The target is a nucleoside deaminase from Chloroflexota.

Target sequence: MTVEHDRFMRLALDEARLAEREGNAPVGCVIVRDGQVIARGHNLVYTTFDVTAHGETVALRNAGKAVGTVEFPGATLYTTFEPCSMCLSAMILARIGTLVLGGKNRPGGGRYSVESFMELNGWKSRLTVVSGVLQEQGETIFND

Starting nanobody (both chains are numbered sequentially): EVQLVESGGGLVQAGGSLRLSCVASGITKPLYVMAWYRQPPGNERDWVATINVVGTKYADSVKGRFTVSRDNAKNTLYLQMNSLEPEDTATYYCWDIRRSIWGQGTLVTVSS

Predicted structure:
């Protein structure tokens, strides 16, 4: 489990590095189902000037195109950094079963963490959250 | 810390040209996404031009007259301003969009 999570998070980190080279925010994402990557994505905000083009939302769009459906039950979404509320909501709509995240937001400033937003909306039974996977790498690329 | 410093402003007659520079210091990564804005006296800041890794974009009011360019080796952003008009009078600012850092500004005055 942890070794497999590390493997897929490394692929998400590869996507984050692509985002960085493009001048976008260095956040990458892969979506996995049945042990196979069904989609990848990374932040495209500054190359497309689309404020919603986060790594998670881009990966979900790509999954829809690849699979031909809008819901992905049993899929695990790997993201290199803690998602915002927009992306978390998109995962719920898409019926993603598990979120695996790397880096985490620093305390303070905002009132919403993934945990807080899940609690506020009563979503704990709908999405399993695994944190701390390659956390230092996710934080380093995001904050550097 | 990261700082942006504009220079090259001054007084110029209508029809003239100026080249503005924006030098970044304290950076460890390239200037990926940069913009020029201007603030006419007593007015809001207006977008002038943006450069990212894909290309450049310009406000309609400056298209064909202004050219933005970048020298990554010198960590410098440029704005070449030609065919200047009195309406171009403003304080010009560079902005690092991704880092959300503004320069101090450089004043351009275009006399009729």
């Amino acid at each position: 489990m942890t070794v497999e999570h590390d493997r897929f998070m490394r692929l998400a980190l590869d996507e984050a590095r692509l985002a960085e080279r493009e001048g976008n925010a260095p956040v990458g994402c892969v979506i996995v189902r049945d042990g196979q990557v069904i989609a990848r994505g990374h932040n495209l905000v500054y190359t497309t000037f689309d404020v919603t083009a986060h790594g998670e939302t881009v990966a979900l769009r790509n999954a829809g195109k690849a699979v031909g459906t809008v819901e992905f039950p049993g899929a695990t979404l790997y993201t290199t950094f803690e998602p915002c509320s927009m992306c978390l909501s998109a995962m719920i709509l898409a019926r993603i079963g598990t979120l695996v995240l790397g880096g985490k937001n620093r305390p303070g400033g905002g009132r919403y963490s993934v945990e807080s937003f899940m609690e506020l909306n009563g979503w704990k039974s709908r999405l399993t959250v695994v944190s701390g996977v390659l956390q230092e790498q996710g934080e380093t690329i995001f904050n550097d | 810390e990261v700082q942006l410093v504009e220079s090259g402003g001054g007084l110029v007659q209508a029809g003239g040209s100026l080249r503005l520079s924006c030098v970044a210091s304290g950076i460890t990564k390239p200037l990926y996404v940069m913009a020029w804005y201007r603030q006419p006296p007593g007015n809001e800041r207006d977008w002038v031009a943006t450069i990212n890794v894909v290309g450049t974009k310009y406000a309609d009011s400056v298209k064909g007259r202004f050219t933005v360019s970048r020298d990554n080796a010198k960590n410098t952003l440029y704005l070449q301003m030609n065919s200047l008009e009195p309406e171009d009078t403003a304080t010009y600012y560079c902005w690092d969009i991704r880092r959300s850092i503004w320069g101090q500004g450089t004043l351009v005055t275009v006399s009729s």

Every structure and binding effect here is a computed prediction, at best a reasonable guess, and none has been measured.

## Trial 1: V33Q and N52I

The binder's V33, in CDR1, rests against target Y46, while its N52, in CDR2, hydrogen-bonds to that tyrosine's backbone. V33Q with N52I leaves the nanobody a weaker binder in the prediction.

The variant cannot be placed reliably on the target. Isoleucine has no side-chain hydrogen-bonding group and glutamine makes a greasy contact polar, so either mutation could be responsible.

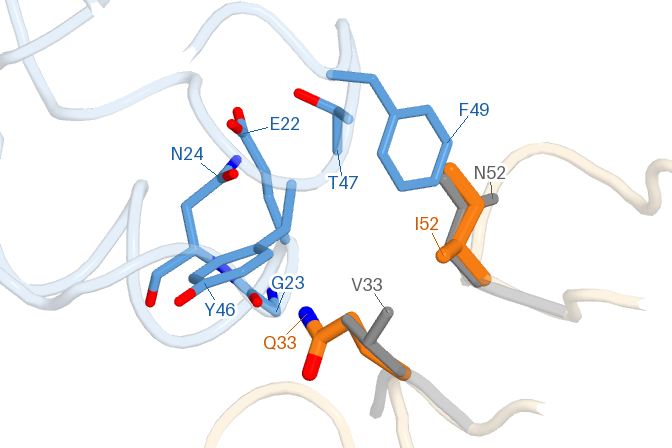
V33Q and N52I near target Y46, T47 and F49, with the variant laid onto the earlier design's pose (old side chains gray, new ones orange, target residues blue). The close-ups each come from a single predicted structure, whose polar contacts are dashed; a bond that most other predictions lack is treated as absent in the text.

## Trial 2: T28K and I97L

Binder T28, in CDR1, has no steady partner, and I97, in CDR3, lies against target Y46. The T28K/I97L variant shows better predicted binding and becomes the working design.

L97 keeps the tyrosine contact. K28 reaches D144, the last residue of the target sequence, and the backbone of binder K29 gains a hydrogen bond to it. A long, positive side chain plausibly suits this acidic end, though leucine may also contribute.

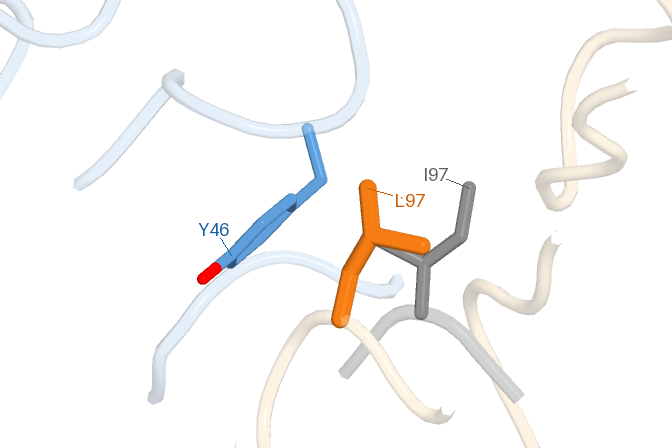
I97L beside target Y46.

## Trial 3: K28T and Y32H

In CDR1, K28 touches target D144, while Y32 hydrogen-bonds to target E20 and lies against E20 and G23. In the prediction, the K28T/Y32H variant performs worse than the working design, which stays as it is.

T28 only grazes D144, and H32 retains just the G23 contact. Binder K29 also loses hydrogen bonds to target I141 and D144, and binder R98 loses its salt bridge to E20. Two shorter side chains seem to loosen the surrounding network.

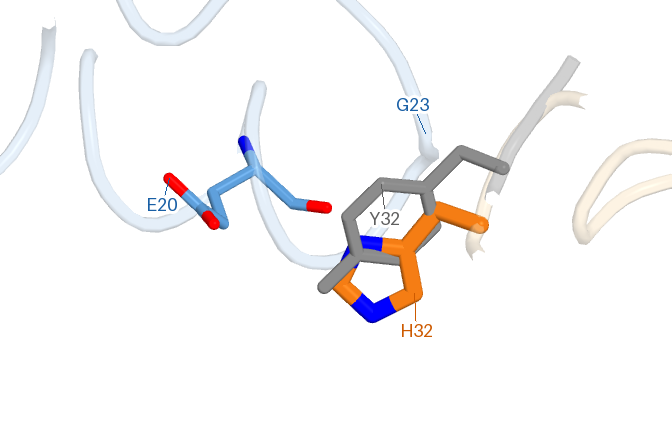
Y32H with target E20 and G23.

## Trial 4: K29N and R98S

Binder K29 (CDR1) and R98 (CDR3) both form salt bridges with target E20. K29 also bonds to target I141 and D144, while R98 bonds to the backbone of target N24 and touches Y46. With K29N and R98S, predicted binding moves sharply downward, and the pair is dropped.

No dependable pose emerges. Removing both positive partners of one glutamate is a likely cause.

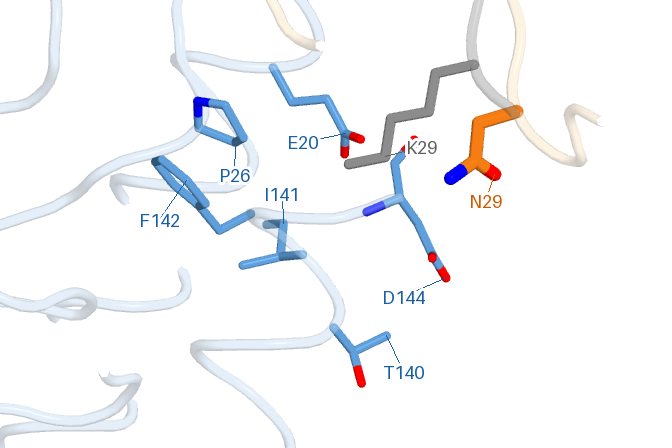
K29N amid target E20, I141 and D144.

## Trial 5: K28R and V53S

Binder K28 sits against target D144, and V53, in CDR2, against target E22. Think of K28R with V53S as a predicted upgrade to binding; both enter the working design.

R28 hydrogen-bonds to the backbone of target N143, and S53 to that of target E22. Exposed backbone offers polar partners that a guanidinium or hydroxyl group can use. These gains apparently outweigh losing the binder's K29 backbone bond to D144 and its R98 salt bridge to E20.

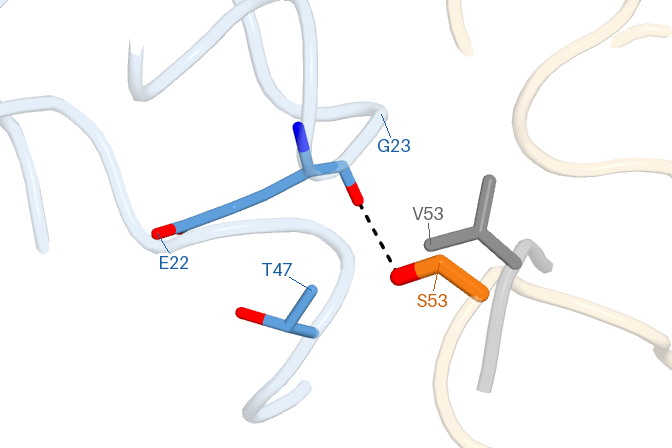
V53S next to target E22, G23 and T47.

## Trial 6: K29R and V33I

Binder K29 now pairs with target E20 and bonds to the backbones of target I141 and N143. Binder V33 touches target Y46. With K29R and V33I, predicted binding goes up, and both are carried forward.

R29 keeps the salt bridge and the I141 bond, and lies against I141 and N143. The backbones of binder R28 and R29 bond to target D144, while binder P30 and Y32 gain contacts with target E20 and N24, respectively. I33, one carbon larger than valine, reaches target F49 as well as Y46. Fuller packing at either site could explain the gain.

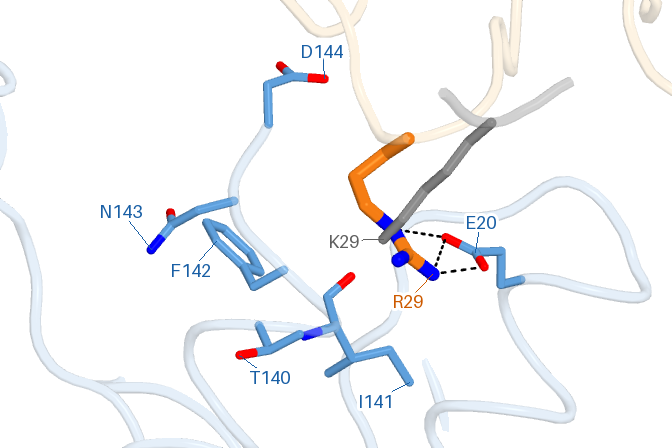
K29R among target E20, I141, N143 and D144.

## Trial 7: T50W and K57M

In CDR2, T50 and K57 both lean on F49, in a target loop. T50W with K57M is predicted to leave the nanobody a much weaker binder, so neither is kept.

The complex has no convincing pose. Hydrophobic residues might seem natural partners for phenylalanine, but tryptophan may be too large here, and methionine gives up a charge.

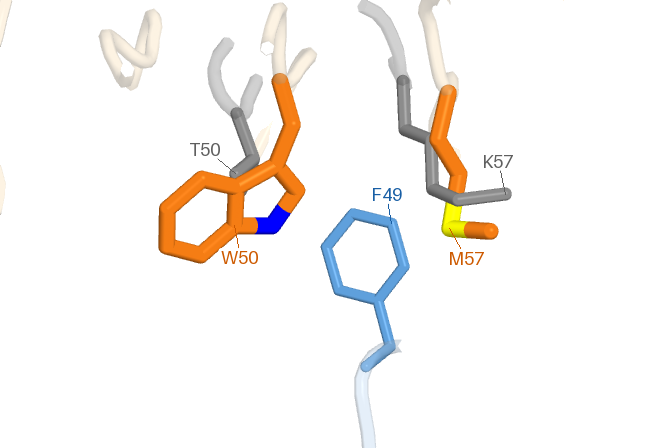
T50W and K57M beside target F49.

## Trial 8: P30G and I33V

In CDR1, P30 touches target E20, and I33 spans target Y46 and F49. The P30G/I33V variant shows far poorer predicted binding and is set aside.

G30 has no steady contact, V33 loses F49, and binder R28 loses its hydrogen bonds to target D144. Small packing gains at target E20 and E22 do not compensate. Valine served in earlier working designs, which casts some suspicion on glycine making the loop too flexible, though its effect is not isolated.

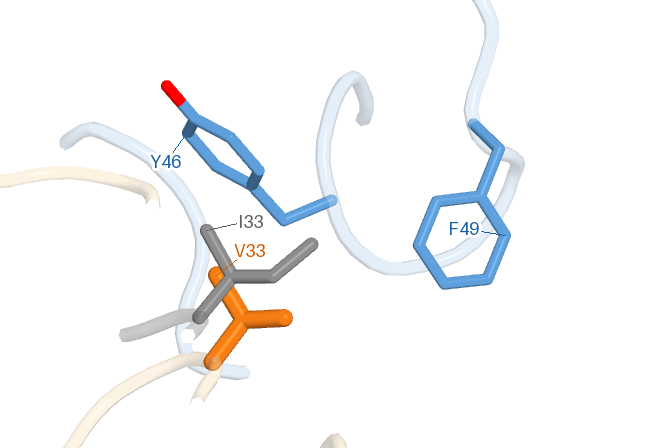
I33V with target Y46 and F49.

## Trial 9: Y32N and S53A

Binder Y32 now hydrogen-bonds to target E20 and also touches G23, N24, P26 and Y46. Binder S53 bonds to the backbone of target E22. The Y32N/S53A variant is predicted to perform far worse than the working design and is discarded.

Its placement is uncertain. Alanine lacks serine's hydroxyl, and asparagine probably cannot cover the surface that the aromatic ring does.

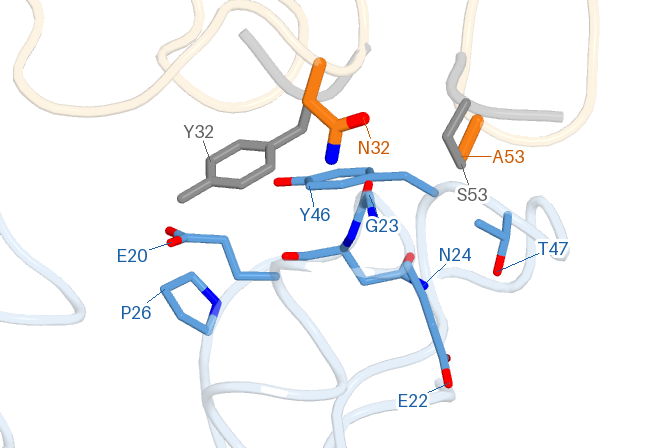
Y32N and S53A near target E20, E22, G23 and Y46, with the variant laid onto the earlier design's pose.

## Trial 10: T50Q and N52I

Binder T50 contacts target F49, and N52 bonds to the backbone of target Y46. After T50Q and N52I, modelled binding moves steeply downward, and the working design stands.

As in trial 1, a variant containing N52I has no trustworthy pose. The repeat suggests that asparagine's hydrogen bond matters, although the longer glutamine could also crowd F49.

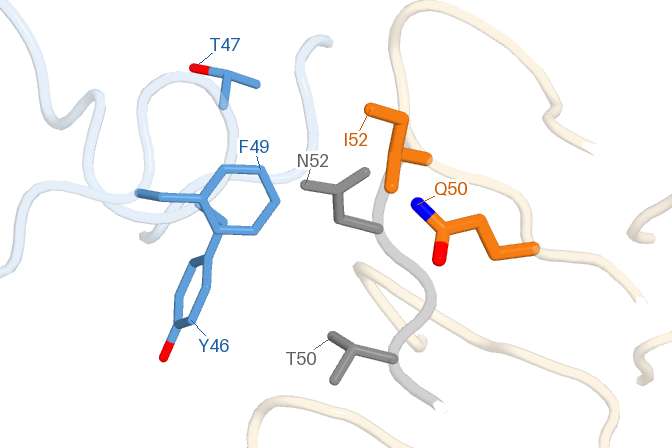
N52I and T50Q near target Y46, T47 and F49.

## Trial 11: R29E and K57I

Binder R29 links target E20 to the stretch from I141 to D144, and binder K57 rests on target F49. Think of R29E with K57I as a large predicted downgrade, which is not adopted.

No reliable arrangement is found. A glutamate facing E20 and D144 would be expected to repel them, and K57I removes another positive charge.

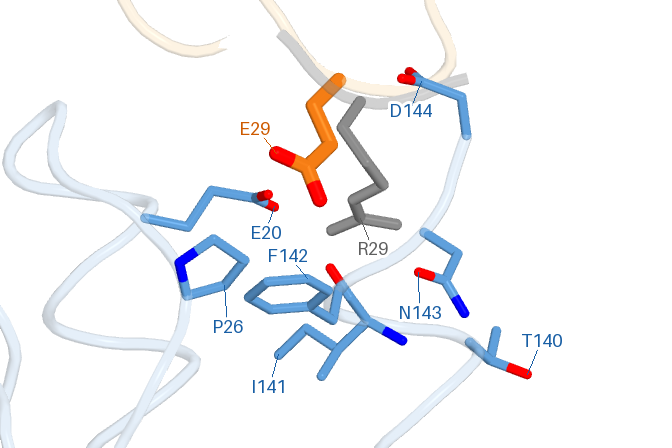
R29E near target E20, I141 and D144, with the variant laid onto the earlier design's pose.

## Trial 12: G26H and I33Y

Binder G26, in CDR1, only brushes target D144, while I33 sits against target Y46 and F49. With G26H and I33Y, predicted binding goes down sharply, and both are left behind.

The variant has no well-defined pose. Tyrosine may overfill a space that suits isoleucine, and replacing glycine may restrict the loop's backbone.

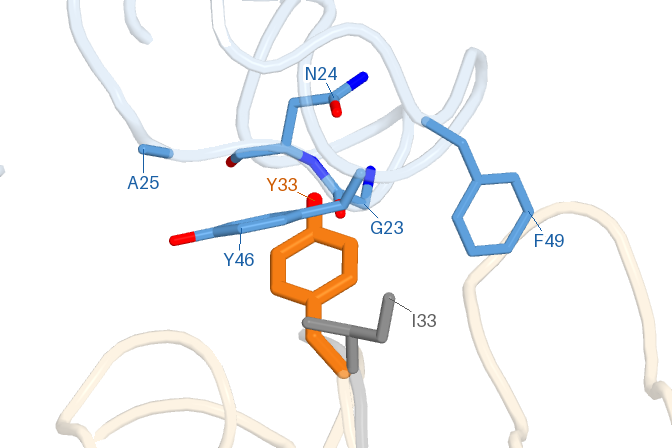
I33Y near target N24, Y46 and F49, with the variant laid onto the earlier design's pose.

## Trial 13: R28S and P30G

Binder R28 lies against target D144 and hydrogen-bonds with it, while P30 touches target E20. R28S with P30G leaves a much weaker binder by prediction, and the working design is unchanged.

The binder cannot be positioned with confidence. Serine lacks arginine's reach and charge, and this second setback involving P30G fits the idea that proline holds CDR1 in shape.

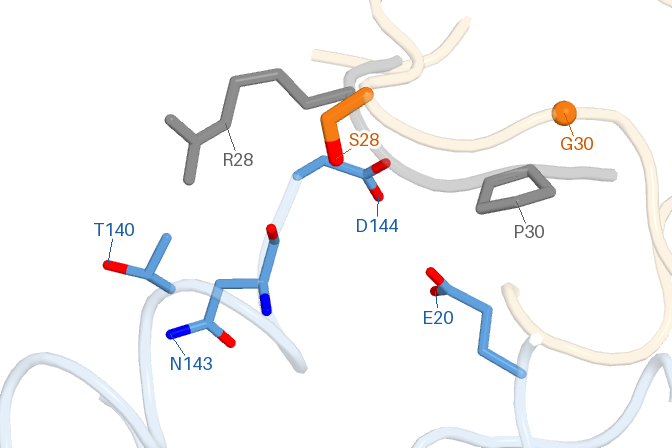
R28S and P30G near target E20, N143 and D144, with the variant laid onto the earlier design's pose.

## Trial 14: G26I and S53N

Binder G26 is at the fringe of target D144, and S53 bonds to the backbone of target E22. The G26I/S53N variant shows much poorer computed binding and is not retained.

Again the pose is unresolved. Asparagine can hydrogen-bond, but perhaps not with serine's short geometry, and branched isoleucine may not fit the backbone shape that glycine allows.

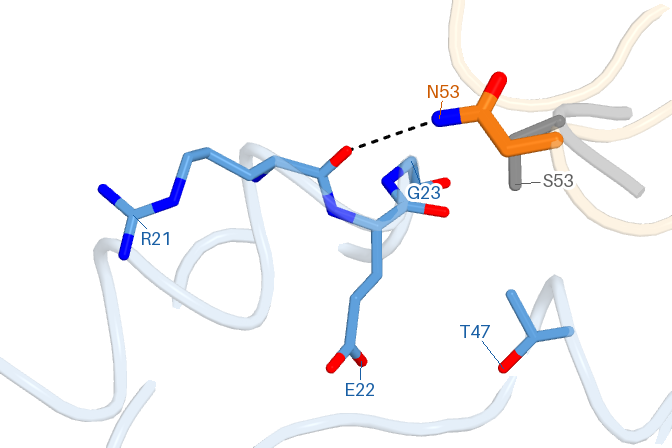
S53N beside target R21, E22 and G23.

## Trial 15: I27H and R29N

In CDR1, I27 makes only a glancing contact with target D144, while R29 holds target E20 and the I141 to D144 stretch. The I27H/R29N variant is predicted to perform far worse than the working design and is passed over.

H27 finds no steady partner, and N29 scarcely reaches E20. Binder R28 trades its hydrogen bonds with D144 for a salt bridge, and binder P30 loses E20. One new ion pair apparently cannot replace the network around R29.

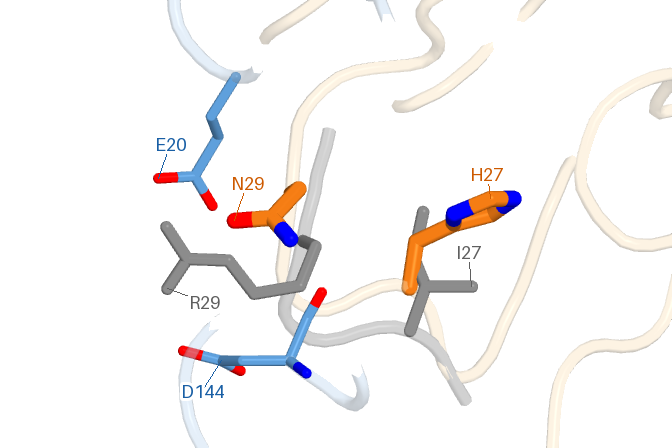
R29N and I27H with target E20 and D144, the old binder laid onto the new pose.

## Trial 16: R28T and S53V

Binder R28 engages target D144, and S53 the backbone of target E22. R28T and S53V restore the starting residues, and predicted binding moves far downward, so the reversal is not kept.

No credible pose results. The drop agrees with trials 2 and 5, suggesting that reach at binder position 28, a hydroxyl at 53, or both are valuable.

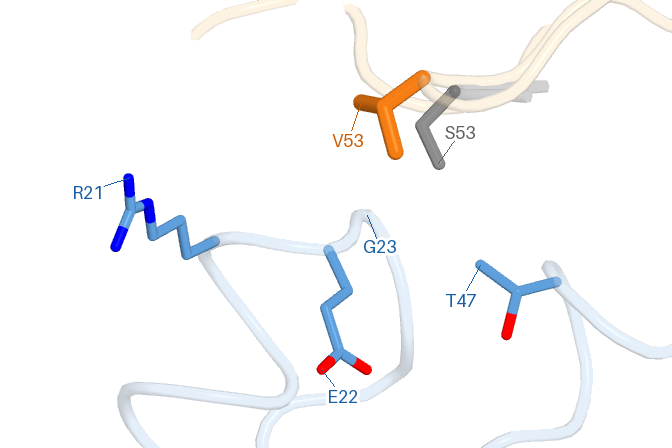
S53V beside target R21, E22 and G23.

## Trial 17: N52S and L97F

Binder N52 bonds to the backbone of target Y46, and L97 lies against the same residue. Think of N52S with L97F as a major downgrade in predicted binding; it is not carried forward.

S52 merely skims target Y46 and F49, and F97 hardly meets Y46, although binder R29 gains packing against target D144. Serine is probably too short for the bond, and the rigid phenyl ring may fit less well than leucine.

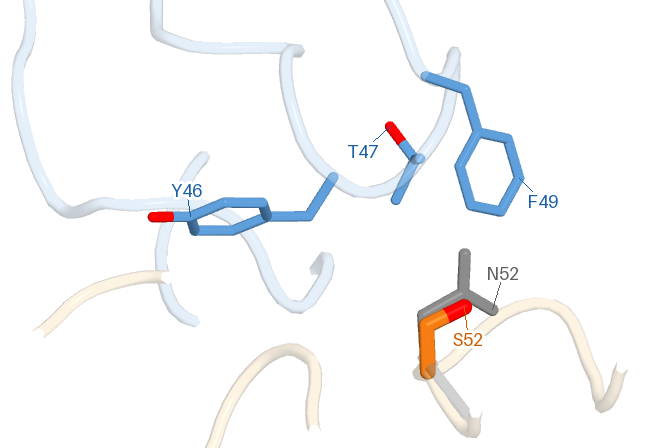
N52S near target Y46, T47 and F49.

## What the predictions favor

The best design is the one from trial 6, carrying T28R, K29R, V33I, V53S and I97L. It is predicted to bind far better than the start, with moderate confidence in its modelled interface.

Final sequence: EVQLVESGGGLVQAGGSLRLSCVASGIRRPLYIMAWYRQPPGNERDWVATINSVGTKYADSVKGRFTVSRDNAKNTLYLQMNSLEPEDTATYYCWDLRRSIWGQGTLVTVSS

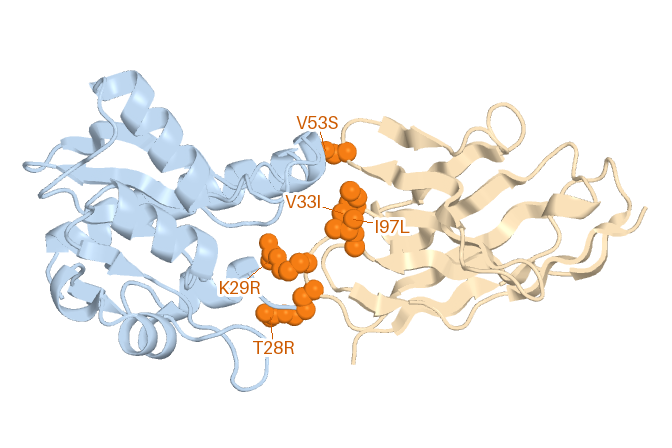
The whole final complex, with the target pale blue, the binder pale orange and side chains that differ from the start as orange spheres.

Because mutations came in pairs, preferences at single positions are inferences. At the target's acidic E20 and D144, the predictions favor long, positive side chains: binder R28 and R29, with R99 adding a salt bridge to D144. Beside them, they favor a rigid P30 and a Y32 that both covers the target's G23 to P26 loop and bonds to E20.

Around target Y46 and F49, they favor medium aliphatic residues at binder positions 33 and 97, with T50 and K57 left against F49 and R98 against Y46 and F142. In CDR2, they favor compact polar residues that meet the target's backbone, N52 at Y46 and S53 at E22, while V54 rests on target T47.

The changes to avoid, by these predictions, are a short or acidic residue at binder position 29, shortening 28 or 32, glycine at 30, bulk at 26, aromatic rings at 33, 50 or 97, and replacing N52 or S53.